# Fitting a minibinder to a SiaC family protein

How can one small protein complement a surface that is polar, aromatic and acidic by turns? Buried polar groups need partners to replace water, rings need close-fitting neighbours, and carboxylates need opposing charge. Our site combines all three, on a SiaC family regulatory phosphoprotein domain-containing protein from a Flavobacteriales bacterium.

The target sequence: MQKLTIINTSKSPSINFNPETGLFEMSGVSLIENTLNFYQPIINWLKSYIKNPSPTTKFIFKLHYSNTSSYKNIYDMLSVVNSIHNNKTNLIVEWYYASDDLDMRSIGEDYQESLNVEFNFIEVDVNNL

Our starting binder, 77 residues long: PDYEQQLLEFFEAFKFLLSKLTSPSRYERAAGNFVKDGARLKREAVADGVDEEEFGALLKSYMDEVAALVEEAIANQ

Predicted starting complex, target first:
Amino acid sequence: MQKLTIINTSKSPSINFNPETGLFEMSGVSLIENTLNFYQPIINWLKSYIKNPSPTTKFIFKLHYSNTSSYKNIYDMLSVVNSIHNNKTNLIVEWYYASDDLDMRSIGEDYQESLNVEFNFIEVDVNNL
Amino acid sequence: PDYEQQLLEFFEAFKFLLSKLTSPSRYERAAGNFVKDGARLKREAVADGVDEEEFGALLKSYMDEVAALVEEAIANQ
């Protein structure tokens, strides 16, 4: 199964998902007007991945901003892998947030609650995000 | 860009988020994020020539519905 790589834009995040290592990084901003066109291929890729996953799957989120419409799409991404958590894979979520961005921290807490999955929240200086 | 469609997508996403959250403070924060996203979208729409009063009225109608849904969610606790 090939890596999923998407180059970021000013309104869409960078995607670097390596199925061999289980390291899935998403970074930048999610301000996409048509979020379904951007996220549906990613969700479909994840549905294929969970058929033969890595023993550990680590999502790494380094988001500067995520609009309301991105919430459901990111929720659906995590839900695909969460469906096999503690079965075929060990799901780990690392949620990075800038020390001055408590709104981003709170968004991560919303995902943690709604998915009932424990996140590792990682505070960083804004220059290191 | 279809700004009215994106505002509808924000509202549908808010309704989904509200259905997953379990505390009044999180309902209120989700509503606040909708308002922030709507305000950003309004600025972009006006910069592209969309009528400010017309889009503002549309945004206000969504904000009123969001407020009503939050009140309903709190009442159903």

Every structure and binding effect here is predicted, and nothing has been measured.

At the start, the binder's first helix lies along target residues Asn67, Thr68, Ser69, Tyr71, Lys72 and Tyr75. Its second helix also reaches Thr68, and offers positive charges to the target's Asp103, Asp110 and Glu113. A script chooses the edits. Each mutant is built from, and compared with, the best design so far, which we call the current lead.

## 1. Position 1

We begin with proline 1 to glutamate, and the mutant ranks about the same. Pro1, at the binder's tip, only grazes target Glu33, and glutamate finds no lasting partner, so little seems at stake here. We keep the starting design.

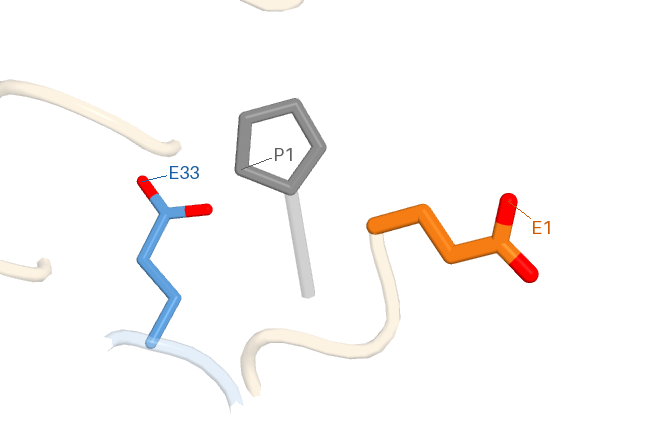
Proline 1 to glutamate near target Glu33, with the old side chain gray, the new one orange and the target blue. Dashes in these pictures mark polar contacts in a single prediction; the text follows the consensus of the predictions, so the two can differ.

## 2. Position 29

Arginine 29 to glutamate gives a poorer predicted binder. On helix 2, Arg29 rests against target Ser106 and forms a salt bridge with Asp110. The mutant cannot be placed reliably on the target, plausibly because an acid now faces an acid.

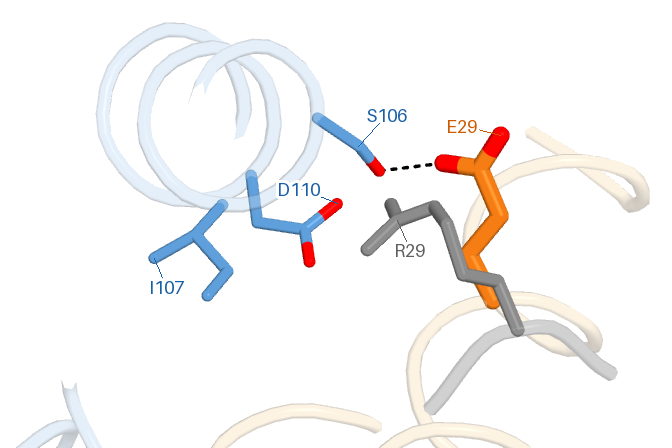
Arginine 29 to glutamate, with target Ser106, Ile107 and Asp110.

## 3. Position 33

Asparagine 33 to histidine ranks far better. Asn33, on helix 2, only brushes target Thr68 and Ile107. Histidine nestles against the target's Tyr65, Thr68 and Tyr71 and hydrogen-bonds to the backbone of Ser66. Its ring seems to fill the space while satisfying a polar group, although contacts elsewhere shift too. We carry His33 forward in the current lead.

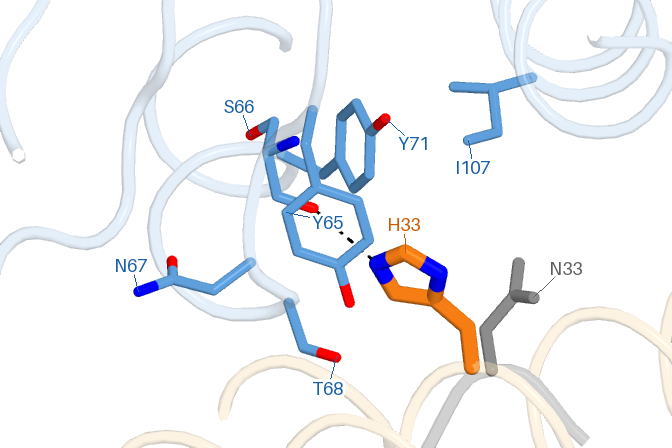
Asparagine 33 to histidine, among target Tyr65, Ser66, Thr68 and Tyr71.

## 4. Position 17

With leucine 17 to phenylalanine, the design underperforms badly in silico. Leu17, on helix 1, lies against target Tyr71 and Lys72. Phenylalanine keeps both and adds Tyr75 and Tyr111, but binder Ala13 loses target Lys72, and binder Lys20 loses Tyr75. The larger ring may wedge its neighbours away.

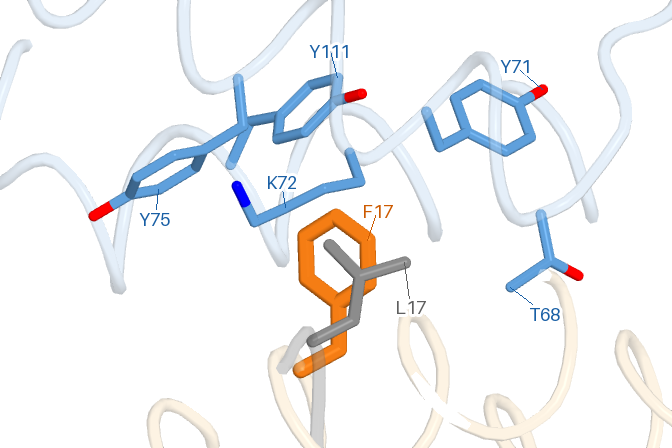
Leucine 17 to phenylalanine, with target Tyr71, Lys72, Tyr75 and Tyr111.

## 5. Positions 6, 10, 26 and 29

This mutant combines glutamine 6 to methionine, phenylalanine 10 to methionine, arginine 26 to glutamine and arginine 29 to tyrosine, and it ranks far worse. In the current lead, Gln6 meets target Glu33, Phe10 meets Asn67 and Ser69, and the arginines pair with the Asp110 and Glu113 patch. No dependable binding arrangement remains. Lost salt bridges are a likely cause, but the edits are not separated here.

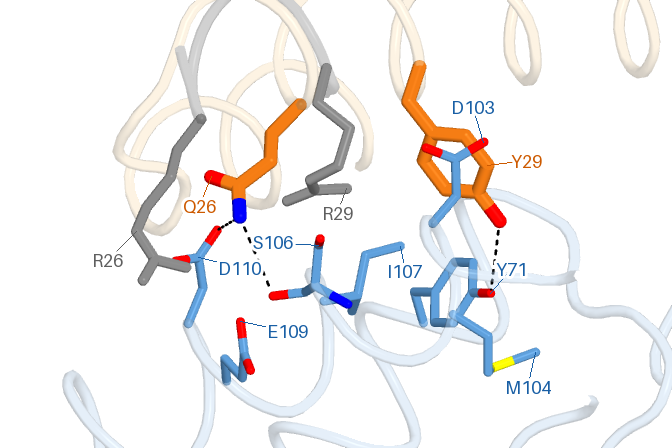
Arginine 26 to glutamine and arginine 29 to tyrosine, near target Ser106, Glu109 and Asp110.

## 6. Position 37

Aspartate 37 to glutamate makes a far poorer predicted binder. From helix 2, Asp37 touches target Asn67 and hydrogen-bonds to Tyr65 and to both the side chain and backbone of Thr68. Glutamate keeps the charge, yet the binder's placement becomes uncertain. This network probably has no room for an extra methylene.

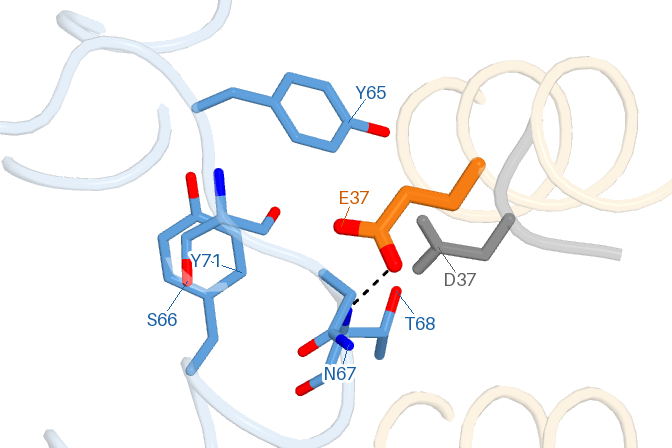
Aspartate 37 to glutamate, beside target Tyr65, Asn67 and Thr68.

## 7. Positions 9, 34, 37 and 40

Together, glutamate 9 to isoleucine, phenylalanine 34 to tyrosine, aspartate 37 to lysine and arginine 40 to lysine rank far worse. Binder Glu9 and Phe34 only skim the target, while Arg40 touches target Leu31 and, like Asp37, hydrogen-bonds to Tyr65. No trustworthy complex emerges for the mutant. Given the previous result, replacing Asp37 could be enough, though the other edits may contribute.

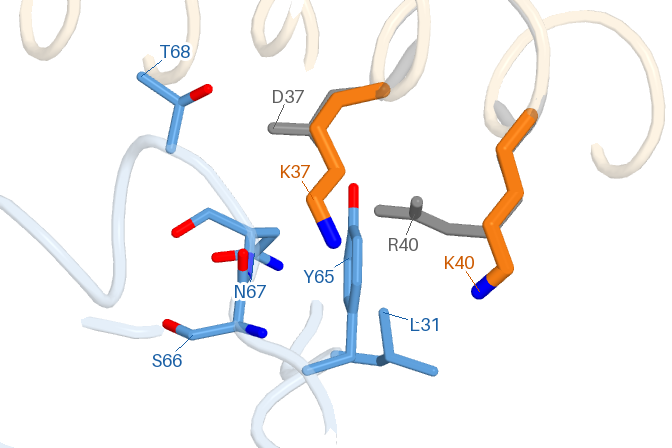
Aspartate 37 to lysine and arginine 40 to lysine, overlaid on the current lead's pose near target Leu31, Tyr65 and Thr68.

## 8. Position 29

Arginine 29 to tyrosine, now alone, underperforms by a wide margin in silico. Tyrosine cannot form the salt bridge to target Asp110, and the binder has no clear docking position. Since an acid and a neutral ring both fall short, positive charge appears to matter here.

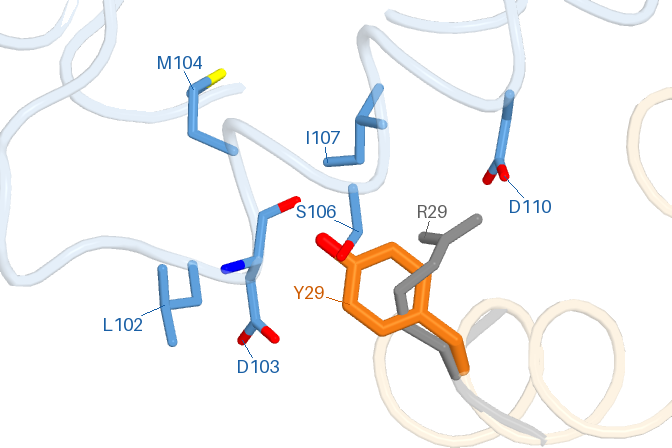
Arginine 29 to tyrosine, overlaid on the current lead's pose near target Ser106 and Asp110.

## 9. Position 16

Phenylalanine 16 to arginine ranks far worse. Phe16, on helix 1, leans on target Lys72 and Tyr75, whereas the mutant's contacts cannot be assigned with confidence. We can infer that a flexible cation beside a lysine is a poor substitute for a flat, nonpolar face.

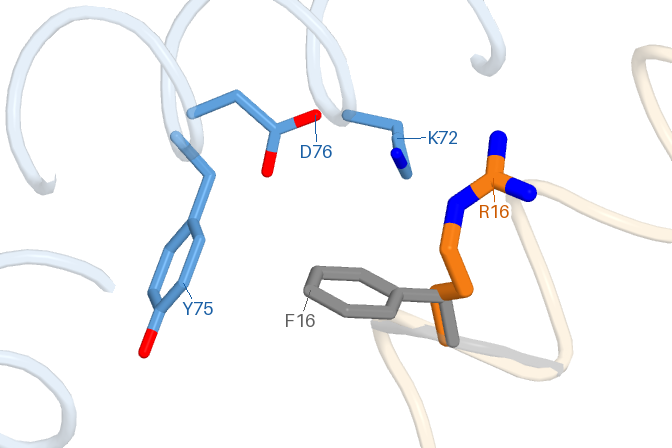
Phenylalanine 16 to arginine, overlaid on the current lead's pose by target Lys72, Tyr75 and Asp76.

## 10. Position 40

Arginine 40 to methionine yields a poorer predicted binder. On helix 2, methionine still touches target Tyr65, but gives up arginine's hydrogen bond to it and the contact with Leu31. Binder Lys36 also settles against Tyr65, apparently without making up the difference.

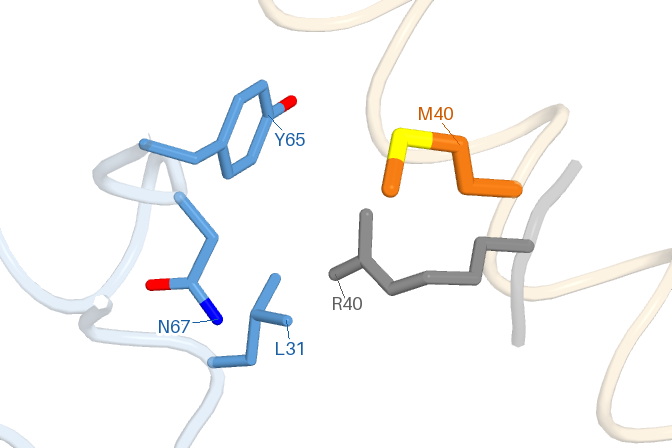
Arginine 40 to methionine, with target Leu31, Tyr65 and Asn67.

## 11. Position 37

With aspartate 37 to phenylalanine, the mutant ranks far worse. A phenyl ring cannot reproduce the hydrogen bonds to target Tyr65 and Thr68, and the complex becomes ill-defined. As with glutamate, the likely lesson is that this spot suits a short hydrogen-bond acceptor.

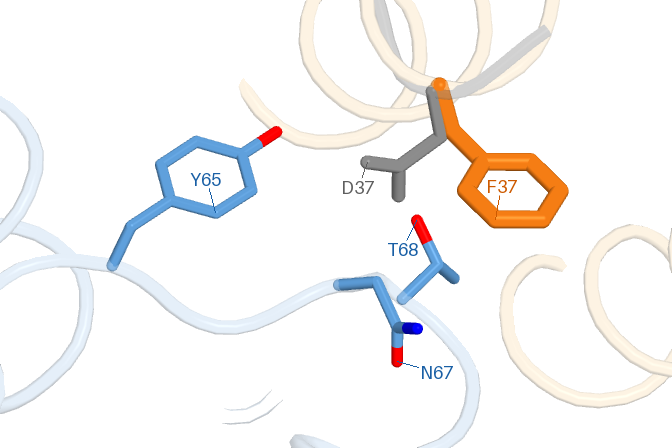
Aspartate 37 to phenylalanine, overlaid on the current lead's pose by target Tyr65, Asn67 and Thr68.

## 12. Positions 10, 16, 17 and 26

Next come phenylalanine 10 to methionine, phenylalanine 16 to leucine, leucine 17 to glutamate and arginine 26 to tryptophan, which underperform heavily in silico. The edits alter helix 1 where it meets target Ser69, Tyr71, Lys72 and Tyr75, and remove a charge paired with Asp110 and Glu113. Without a reliable bound structure or separate tests, we cannot apportion the loss.

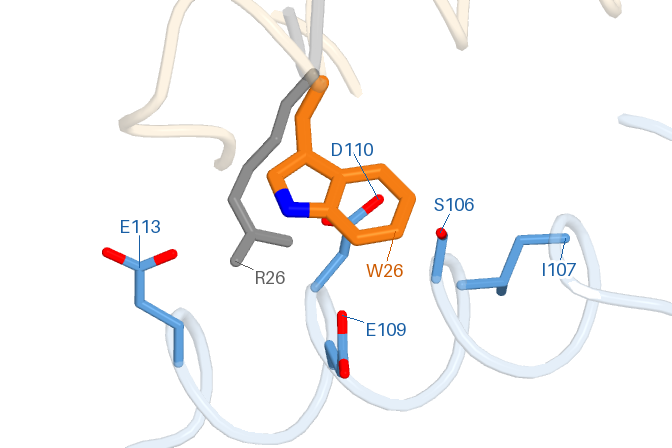
Arginine 26 to tryptophan, overlaid on the current lead's pose near target Glu109, Asp110 and Glu113.

## 13. Position 33

Histidine 33 to phenylalanine produces a far poorer predicted binder. The new ring keeps target Tyr71 but exchanges Tyr65 and Thr68 for Asp103 and Ile107, and the hydrogen bond to the Ser66 backbone disappears. Asparagine offers polarity and phenylalanine a ring; histidine's advantage seems to lie in offering both.

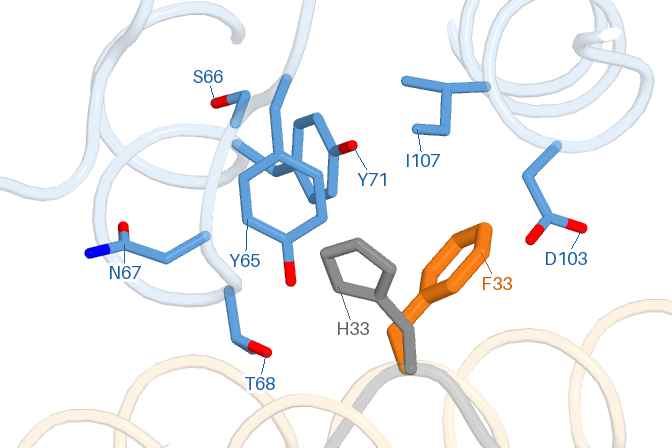
Histidine 33 to phenylalanine, among target Ser66, Tyr71, Asp103 and Ile107.

## 14. Positions 10, 40, 47 and 50

Phenylalanine 10 to histidine, arginine 40 to asparagine, alanine 47 to arginine and valine 50 to alanine together rank about the same. His10 adds hydrogen bonds to the side chain and backbone of target Ser69, while Asn40 lets go of target Leu31 and Tyr65. Positions 47 and 50 make no lasting target contact. A gain may be cancelling a loss, and the current lead stays.

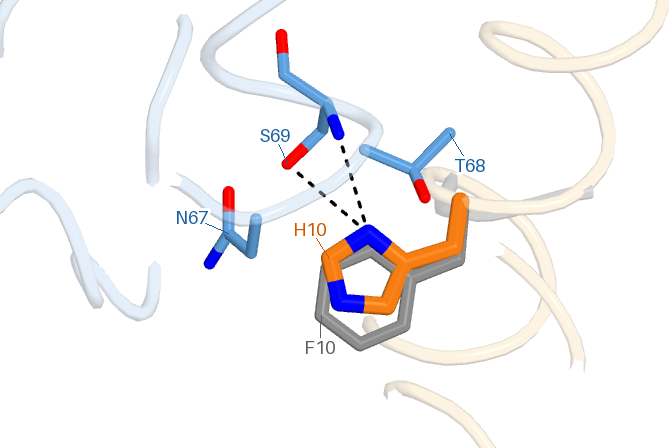
Phenylalanine 10 to histidine, with target Asn67, Thr68 and Ser69.

## 15. Position 9

Glutamate 9 to asparagine ranks far worse. Glu9, on helix 1, makes only glancing contact with target Glu33 and Ser69, and asparagine still grazes Glu33. Binder Ala13 and Leu17 lose target Lys72, while other contacts appear. These changes do not readily explain so large a drop.

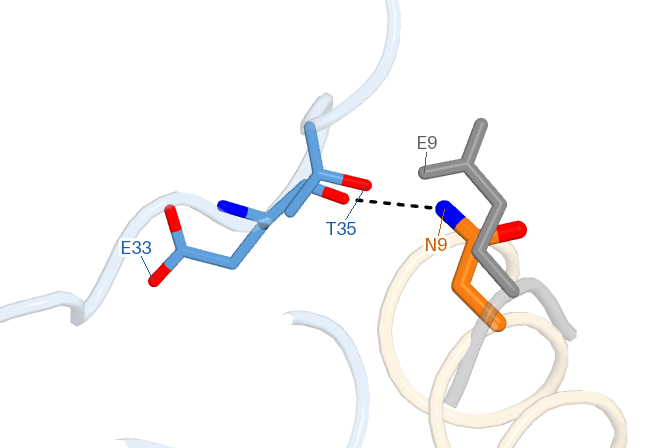
Glutamate 9 to asparagine, near target Glu33 and Thr35.

## 16. Position 16

Phenylalanine 16 to tyrosine underperforms sharply in silico. The ring keeps target Lys72 and Tyr75, and even gains a hydrogen bond to Asp76. The contacts leave this result unexplained, and remind us that an added hydrogen bond need not improve a design.

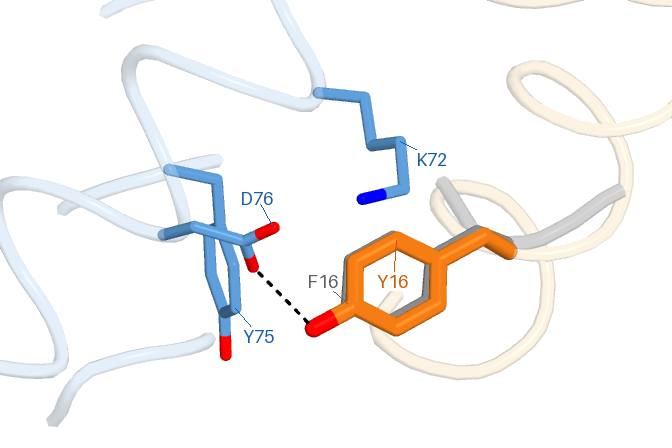
Phenylalanine 16 to tyrosine, with target Lys72, Tyr75 and Asp76.

## 17. Positions 10, 23, 35 and 62

Combining phenylalanine 10 to glutamine, serine 23 to threonine, valine 35 to threonine and tyrosine 62 to leucine, this mutant outperforms the current lead in silico. Gln10 stays against target Asn67 and Ser69, adding hydrogen bonds to the Thr68 and Ser69 backbone and the Ser69 hydroxyl. Binder Glu9 also gains a hydrogen bond to target Thr35.

An amide plausibly suits this polar patch better than a phenyl ring. The other edited residues have no lasting target contact, but could act through the binder's fold, so Gln10 cannot take sole credit. We carry all four edits forward.

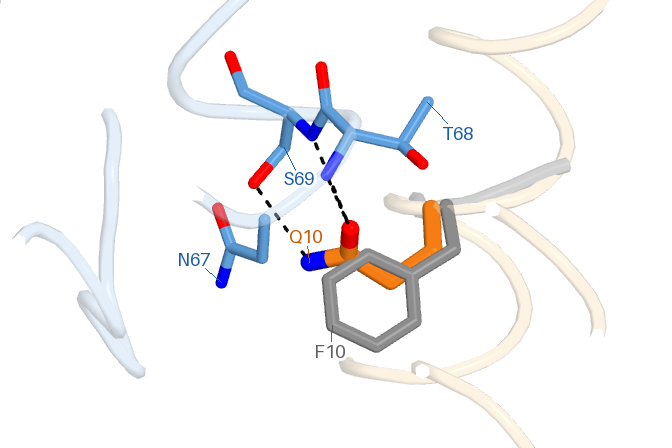
Phenylalanine 10 to glutamine, with target Asn67, Thr68 and Ser69.

## 18. Position 16

Phenylalanine 16 to histidine gives a far poorer predicted binder. The smaller, more polar ring retains target Lys72 but loses Tyr75, and binder Gln10 loses its hold on the side chain of target Ser69. Taken with arginine and tyrosine, this suggests a preference for a wholly nonpolar ring.

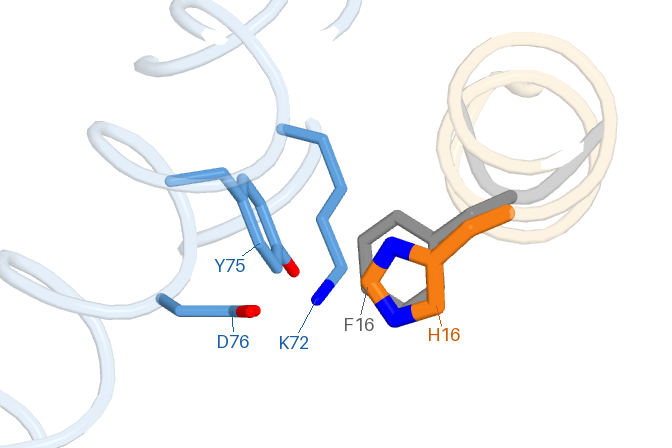
Phenylalanine 16 to histidine, beside target Lys72, Tyr75 and Asp76.

## 19. Positions 6, 13, 21 and 26

With glutamine 6 to glutamate, alanine 13 to phenylalanine, leucine 21 to valine and arginine 26 to tyrosine, the design ranks far worse. Its placement is unresolved, and several causes are possible. Glu6 brings like charge toward target Glu33, and Phe13 may crowd the space alanine occupies against Thr68, Ser69 and Lys72. Val21 shortens a loop residue touching target Asp110, while Tyr26 forfeits the salt bridges to Asp110 and Glu113.

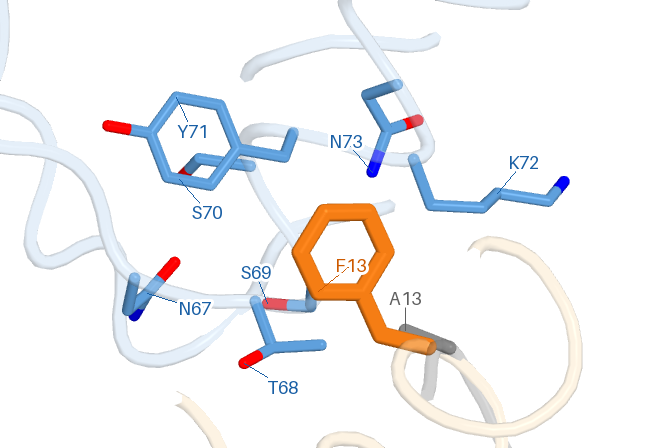
Alanine 13 to phenylalanine, overlaid on the current lead's pose by target Thr68, Ser69 and Lys72.

## What the target wants from a binder

The best design overall is mutant 17, which ranks far better than the start and has a confidently predicted interface. It carries His33 together with Gln10, Thr23, Thr35 and Leu62.

Its sequence: PDYEQQLLEQFEAFKFLLSKLTTPSRYERAAGHFTKDGARLKREAVADGVDEEEFGALLKSLMDEVAALVEEAIANQ

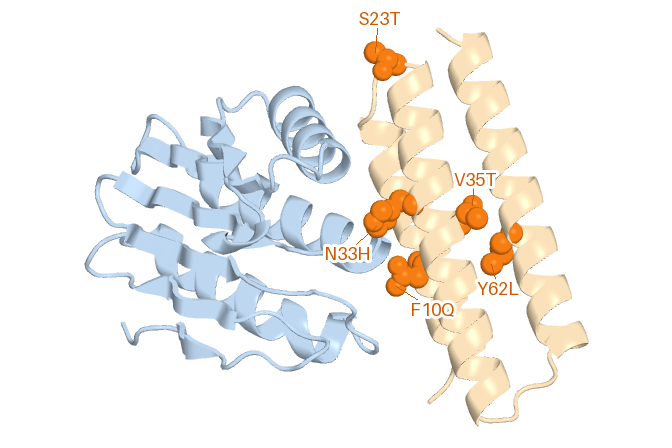
The final complex, with the target pale blue, the binder pale orange and side chains that differ from the start as orange spheres.

Against the target's stretch from Tyr65 to Ser69, the predictions favor precisely sized polar side chains: histidine at binder position 33, aspartate at 37 and, less certainly, glutamine at 10. Nearby, they prefer arginine to methionine at 40, and glutamate to asparagine at 9.

Against target Tyr71, Lys72 and Tyr75, they favor the binder's nonpolar Phe16 and Leu17, probably with a small residue at 13. At target Asp110 and Glu113 they favor positive charge, from binder Arg29 and probably Arg26, which is only ever edited alongside other positions.

The predictions argue against removing those charges, lengthening binder Asp37, enlarging Leu17, making position 16 more polar or making position 33 nonpolar. Even edits that look conservative can rank far worse here, so each side chain should match its patch in both size and chemistry.